# Side-chain swaps in a minibinder directed at a bacterial tyrosine phosphatase

The target is a protein-tyrosine-phosphatase from Betaproteobacteria. Its binding site is formed largely by loops, with several helices alongside, and presents a mixture of nonpolar, aromatic and charged side chains.

Target sequence: MFKILLVCMGNICRSPLAASVMHAEVARRQLADRVALDSAGTLGAHQGEKADRRAVALAQERGYDQILRERARKVIDEDFDRFDLILAMDRDNLGQLQRICPEHHQHKLHLFLEYAGVEERSEVPDPYYGNAAGFETVLRLCEQGVDGVLRRVVQTW

The starting design is an 85-residue helical minibinder: MFDIREEIRKVFDKFKEFVYEEYRKGDERFLKRAVKEMVYEILYKLNEKGVDSEETAKVALEVLLEELNGERLIKYVREVIEEIL

Folding the sequences together gives this model.
Amino acid sequence: MFKILLVCMGNICRSPLAASVMHAEVARRQLADRVALDSAGTLGAHQGEKADRRAVALAQERGYDQILRERARKVIDEDFDRFDLILAMDRDNLGQLQRICPEHHQHKLHLFLEYAGVEERSEVPDPYYGNAAGFETVLRLCEQGVDGVLRRVVQTW
Amino acid sequence: MFDIREEIRKVFDKFKEFVYEEYRKGDERFLKRAVKEMVYEILYKLNEKGVDSEETAKVALEVLLEELNGERLIKYVREVIEEIL
Repeated sequence: MFKILLVCMGNICRSPLAASVMHAEVARRQLADRVALDSAGTLGAHQGEKADRRAVALAQERGYDQILRERARKVIDEDFDRFDLILAMDRDNLGQLQRICPEHHQHKLHLFLEYAGVEERSEVPDPYYGNAAGFETVLRLCEQGVDGVLRRVVQTW
Repeated sequence: MFDIREEIRKVFDKFKEFVYEEYRKGDERFLKRAVKEMVYEILYKLNEKGVDSEETAKVALEVLLEELNGERLIKYVREVIEEIL
């Protein structure tokens, strides 16, 4: 089982969207026996909360219903052992992970869009203060990123 | 009954441990980011209750300056709120 962790700051907008897309694509590609995933945040202020209402509304509209099961949590030390690949939404998220990740696990940390080979941009922007267009941009980038990640991961099999 | 100042304090209470943790660590980039996240949460919660961002930002500045200790922390709160205004 290859385990992927998707990380943003609060785990209520970007990483829940990415996770809901990845759940759907793992199922569609019949990878559920080989790929497992979770999401987490670098900041624990939202611990236990549902994904942001705006993210939920958009995901449901596009058929990504797994977002309803997402609950925010902070990254914990055990995550660096348990996950094979840890994908940060932006460079601030990556920097926070690098500060707490043990030296021997640092190789697991990557930028989500960069790892996926998405050339348009290397970071998923934080939509939290923005409007609906910001959330749609995030979802589009998540769809591209999930596609790239899953194709790259399968290639190594 | 709805109290703008009390709602802002609720958000502050959720975030204060994380904000002070970054303050103690001394990394200015991550401290400013933690402050920004707190302020944006305040704006979001008050917008849900019908309070516009400008009014919320002004009251949040007052409340947060009452609650916070540390000259650097106060500096970043002002900076983040002024960027919004």

All structures and binding effects described here are computed, and none has been measured. Each step makes one or more swaps in the template, the best binder up to that point, and is compared with it.

## 1. Phe15→Trp and Phe30→Tyr

Phe15, in binder helix 1, rests against target Leu43 and Ala45. Phe30, in helix 2, lies on target Gly95, Gln96 and Arg99. The pair of swaps is disfavored by the calculation. No reliable binding arrangement emerges, and this step cannot apportion the loss between them.

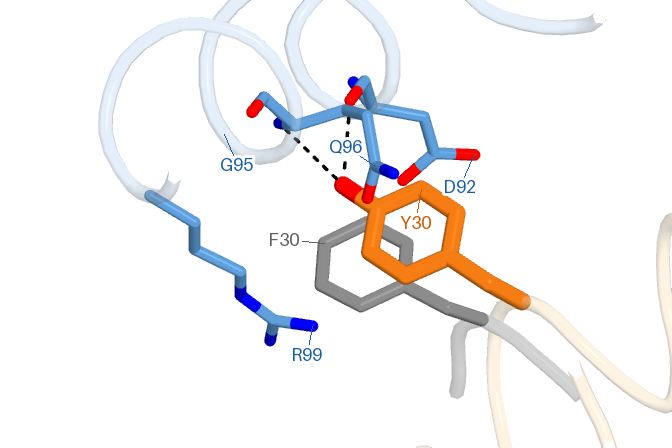
Phe30→Tyr beside target Asp92, Gly95, Gln96 and Arg99, with the old side chain gray, the new one orange and target residues blue. Dashes in these pictures mark polar contacts in a single prediction; the description keeps to bonds found in a majority of the models.

## 2. Phe15→Trp

Here only the ring contacting target Leu43 and Ala45 is enlarged. Predicted affinity is lower, and the binder's placement is again uncertain. The indole may be too bulky for this position.

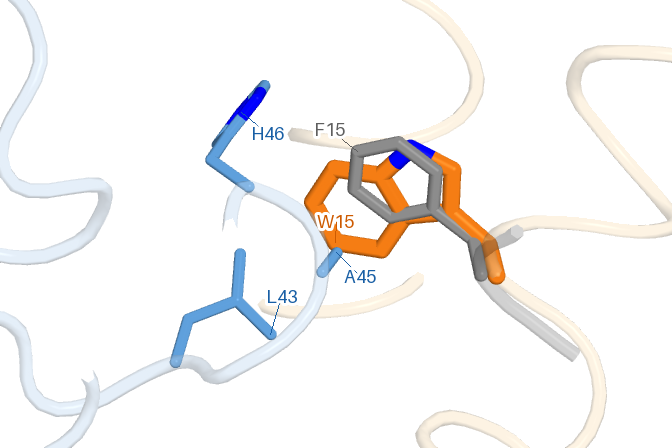
Phe15→Trp with target Leu43, Ala45 and His46.

## 3. Phe15→Trp and Arg29→His

The same swap at the Leu43–Ala45 contact is combined with replacement of Arg29, a helix 2 residue that forms a salt bridge with target Asp92. This variant scores far below the template and cannot be docked with confidence. The drop exceeds that of step 2, suggesting that His29 adds a cost in this background.

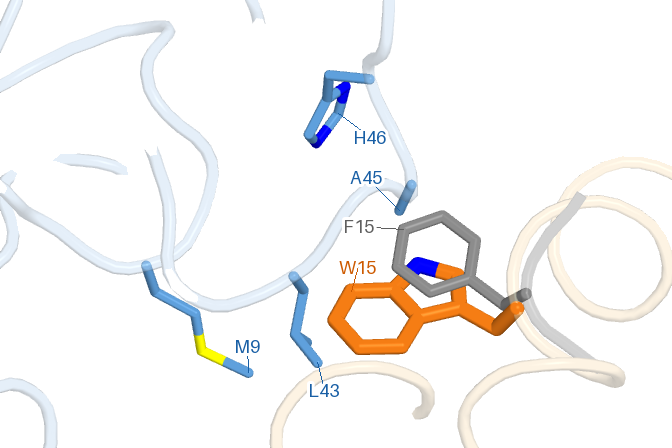
Phe15→Trp with target Met9, Leu43, Ala45 and His46.

## 4. Phe18→Trp and Glu48→Ser

Phe18, in helix 1, covers target Leu43, Gly44 and Ala45, while Glu48, in helix 2, pairs with target Arg53. The combination is predicted to be severely damaging. Without a dependable model of the complex, crowding by the larger ring and loss of the ion pair both remain possible causes.

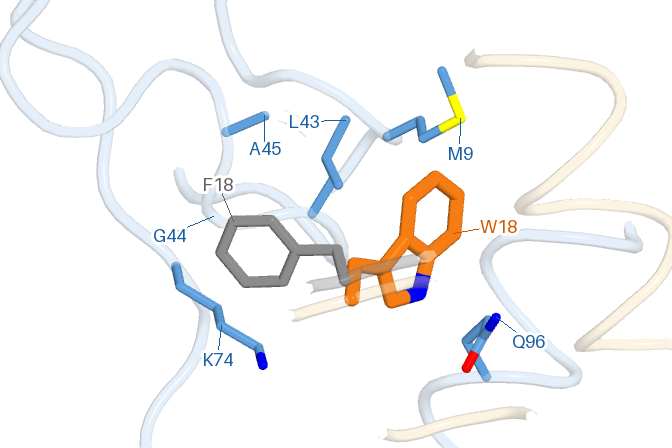
Phe18→Trp with target Leu43, Gly44, Ala45 and Lys74.

## 5. Glu37→Phe and Glu41→Asp

Both positions lie in helix 2. Glu37 touches target Met9 and Leu43 and sits near the like-charged Asp126. Glu41 hydrogen-bonds to target Tyr128 but is close to another acid, the target's Glu49. The calculation favors the double swap, which becomes the template.

Phe37 nestles among target Met9, Gly10, Ile12, Leu43, His46 and Tyr128, a largely nonpolar setting that probably suits a ring better than a carboxylate. The shorter Asp41 keeps the Tyr128 bond without approaching Glu49. Binder Asp27 also gains a salt bridge to target Arg99, and binder Lys36 meets target Tyr129. Either swap, or both, could account for the gain.

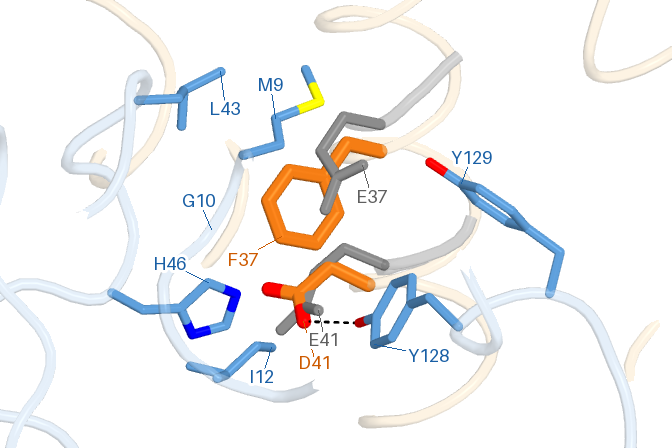
Glu37→Phe and Glu41→Asp with target Met9, Gly10, Ile12, Leu43, His46, Tyr128 and Tyr129.

## 6. Phe18→Asp

In the new template, Phe18 lies against target Leu43, Gly44, Ala45 and Lys74. Predicted affinity is higher with aspartate, and the swap is carried forward.

Asp18 still touches Leu43, but now hydrogen-bonds to the backbone of Gly44 and Ala45 and forms a salt bridge with Lys74. Binder Glu21 engages that lysine too, while binder Phe15 loses touch with Leu43. The likely benefit is that a carboxylate satisfies polar groups that the ring could only cover.

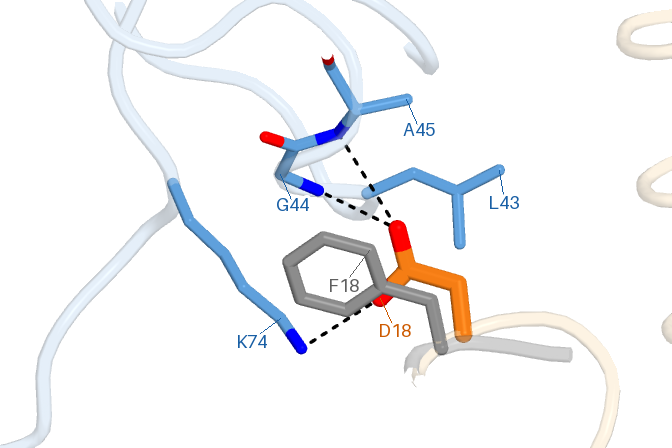
Phe18→Asp with target Leu43, Gly44, Ala45 and Lys74.

## 7. Lys14→Ser and Asp18→Thr

Lys14, in helix 1, pairs with target Glu49, and Asp18 holds the target's Gly44–Ala45 backbone and Lys74. The calculation strongly disfavors this variant.

Ser14 merely rests on Ala45, and Thr18 retains only the Leu43 contact. Binder Glu21 also releases Lys74. Although binder Lys45 takes over the pairing with Glu49, this apparently cannot offset the polar interactions lost along helix 1.

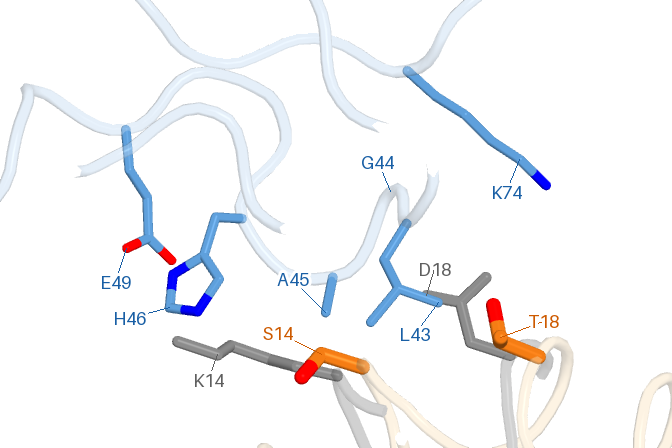
Asp18→Thr and Lys14→Ser with target Leu43, Gly44, Ala45, His46, Glu49 and Lys74.

## 8. Phe15→Trp and Arg29→Ser

Phe15 now touches only target Ala45, and Arg29 lies against target Asp92 in a salt bridge. Together the swaps are predicted to be highly damaging.

Trp15 reaches Leu43 as well as Ala45, but Ser29 makes no lasting contact. Binder Arg33 loses its bridge to target Asp90, and contacts around target Tyr128 and Tyr129 rearrange. Weaker pairing with the aspartates may contribute, though the effect cannot be separated from that of the tryptophan.

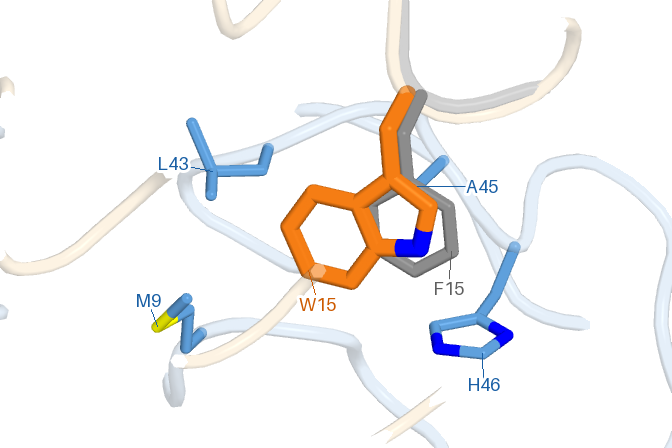
Phe15→Trp with target Met9, Leu43, Ala45 and His46.

## 9. Asp18→Glu and Lys45→Glu

Asp18 bonds to the target's Gly44–Ala45 backbone and Lys74, whereas Lys45, in helix 2, only grazes target Glu49. The resulting design scores below the template.

Glu18 preserves the aspartate's interactions, but the bridge from binder Glu21 to Lys74 disappears, and Glu45 has no stable partner. The longer acid may displace Glu21, or the charge reversal may be unwelcome near Glu49.

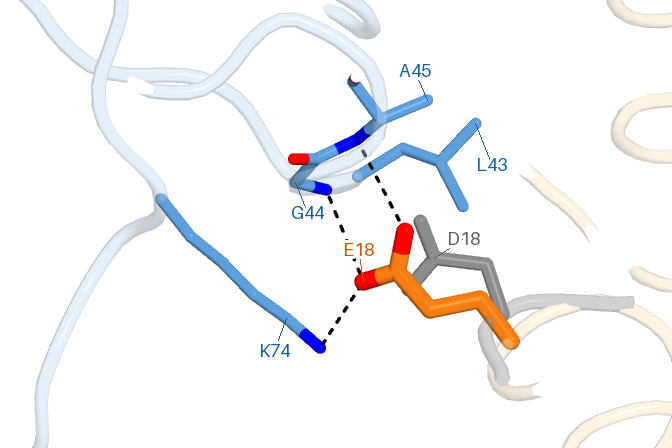
Asp18→Glu with target Leu43, Gly44, Ala45 and Lys74.

## 10. Asp18→Gly and Tyr44→Glu

This step removes the side chain bonded to target Gly44, Ala45 and Lys74. It also replaces Tyr44, a helix 2 residue that brushes target Asp52, Arg53, Arg54 and Tyr128. Predicted affinity is much lower, and no trustworthy complex is obtained. Loss of the Asp18 bonds is a plausible cause, as is glycine's tendency to destabilize helices, but Glu44 may share responsibility.

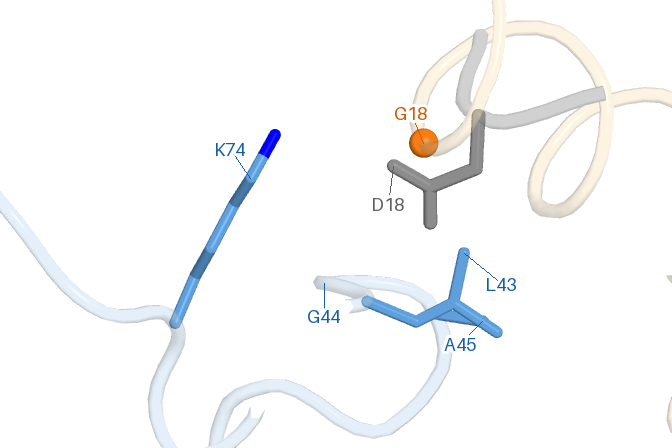
Asp18→Gly with target Leu43, Gly44, Ala45 and Lys74.

## 11. Phe15→Trp

The ring beside target Ala45 is enlarged again, now as the sole swap in the current template. The variant scores far below that template.

Trp15 adds contact with Leu43, but binder Phe37 pulls away from target Gly10 and Leu43 and meets Tyr129, which binder Lys36 leaves. The indole thus seems to unseat a neighboring interaction. Its cost alone could be enough to explain step 8.

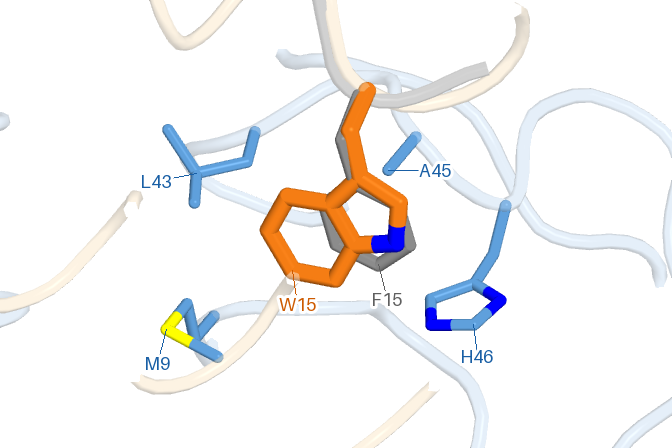
Phe15→Trp with target Met9, Leu43, Ala45 and His46.

## 12. Arg33→Ile

Arg33, in helix 2, touches target Met9 and bridges to Asp90 and Asp92, but also approaches the target's positively charged Arg14. Isoleucine is predicted to be tolerated, with essentially no change, so the template keeps arginine.

Ile33 maintains contact with Met9 and Asp92. Giving up the salt bridges may be roughly balanced by relief of the repulsion from Arg14.

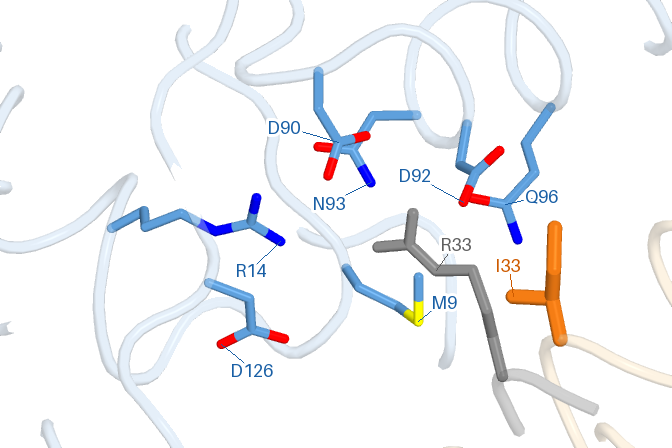
Arg33→Ile with target Met9, Arg14, Asp90 and Asp92.

## 13. Phe30→Tyr

Phe30 sits against target Asp92, Gly95, Gln96 and Arg99. Adding a hydroxyl is predicted to be advantageous, and Tyr30 enters the template.

Tyr30 touches the same residues, while binder Tyr44 settles against target Tyr128 and hydrogen-bonds to its backbone. A more polar ring may suit these surroundings, but the local contacts do not explain the gain. In hindsight, the loss in step 1 probably came from Trp15.

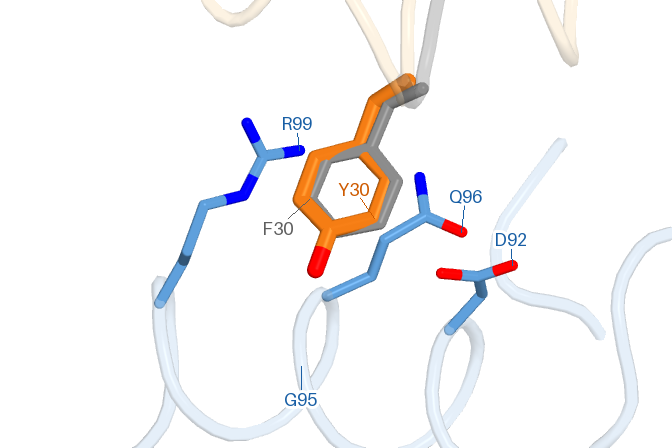
Phe30→Tyr with target Asp92, Gly95, Gln96 and Arg99.

## 14. Glu22→Leu and Leu73→Ile

Glu22, in helix 1, hydrogen-bonds to target Gln96 and pairs with Arg99. Leu73, in helix 4, has no consistent contact with the target. Predicted affinity is higher for this pair, and both swaps are retained.

Leu22 only skims target Leu43 and Gln96, and Ile73 stays out of the interface. Binder Asp27 now engages both Gln96 and Arg99, and binder Lys25 no longer approaches the like-charged Arg99. These changes may outweigh the loss of the Asp18 bond to target Ala45 and the Tyr30 contact with target Gly95. An internal effect of Ile73 cannot be excluded.

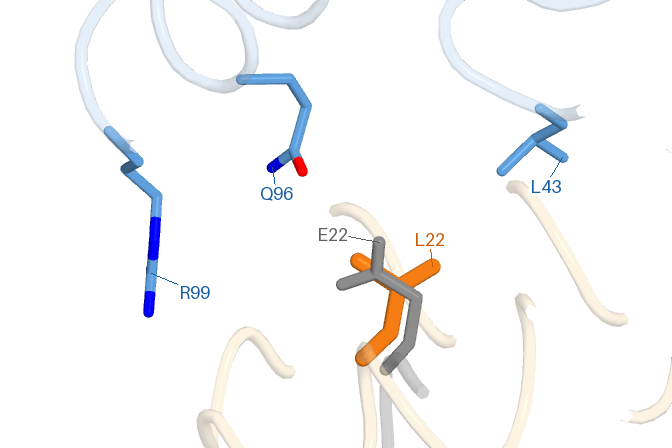
Glu22→Leu with target Leu43, Gln96 and Arg99.

## 15. Arg29→His

Arg29 still leans on target Asp92 and forms a salt bridge with it. Histidine scores about level with the template, which is left unchanged.

His29 hydrogen-bonds to Asp92, apparently an adequate substitute here. The contrast with step 3 suggests that its effect depends on the surrounding sequence.

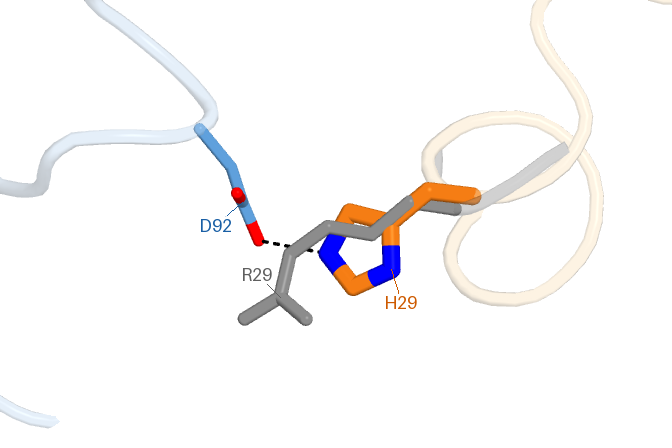
Arg29→His with target Asp92.

## The final design and what the target favors

The best design is the template from step 14: MFDIREEIRKVFDKFKEDVYELYRKGDERYLKRAVKFMVYDILYKLNEKGVDSEETAKVALEVLLEELNGERIIKYVREVIEEIL

It carries Phe18→Asp, Glu22→Leu, Phe30→Tyr, Glu37→Phe, Glu41→Asp and Leu73→Ile. It scores far above the starting design, and its interface is modelled with confidence.

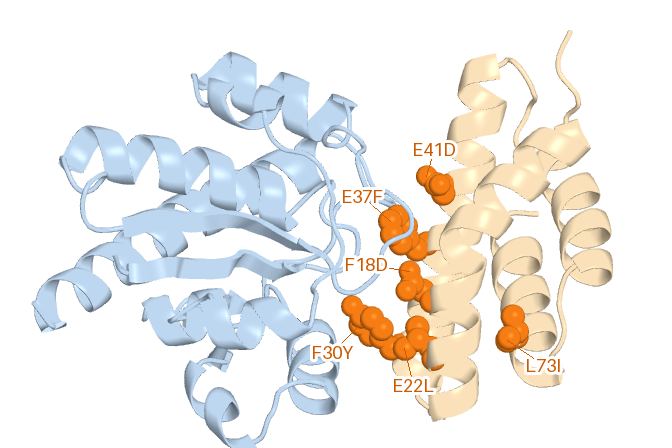
The final complex, with the target pale blue, the binder pale orange and side chains that differ from the start shown as orange spheres.

The predictions favor an aromatic center on binder helix 2. Phe37 occupies the surface formed by target Met9, Gly10, Ile12, Leu43, His46 and Tyr128. Its companion swap, Asp41, supplies a short acid that bonds to His46 and Tyr128. Binder Lys36, Tyr40 and Tyr44 line the target's Tyr128–Tyr129 segment. Tyrosine is preferred at binder position 30, where in the final model it touches target Met9 and hydrogen-bonds to Thr42 and Asn93.

Around this center, the favored design pairs opposite charges. Aspartate is the best residue tried at binder position 18, reaching the target's Gly44 backbone and sharing Lys74 with binder Glu21. Binder Lys14, Asp27 and Glu48 meet target Glu49, Arg99 and Arg53, respectively, although none was tested alone. Binder Arg29 and Arg33 face target Asp92 but appear replaceable, individually, by histidine and isoleucine.

The predictions argue most consistently against tryptophan at binder position 15, where phenylalanine is preferred. They also discourage giving up Asp18, though each replacement came with a second swap, and suggest keeping binder acids clear of target Glu49 and Asp126.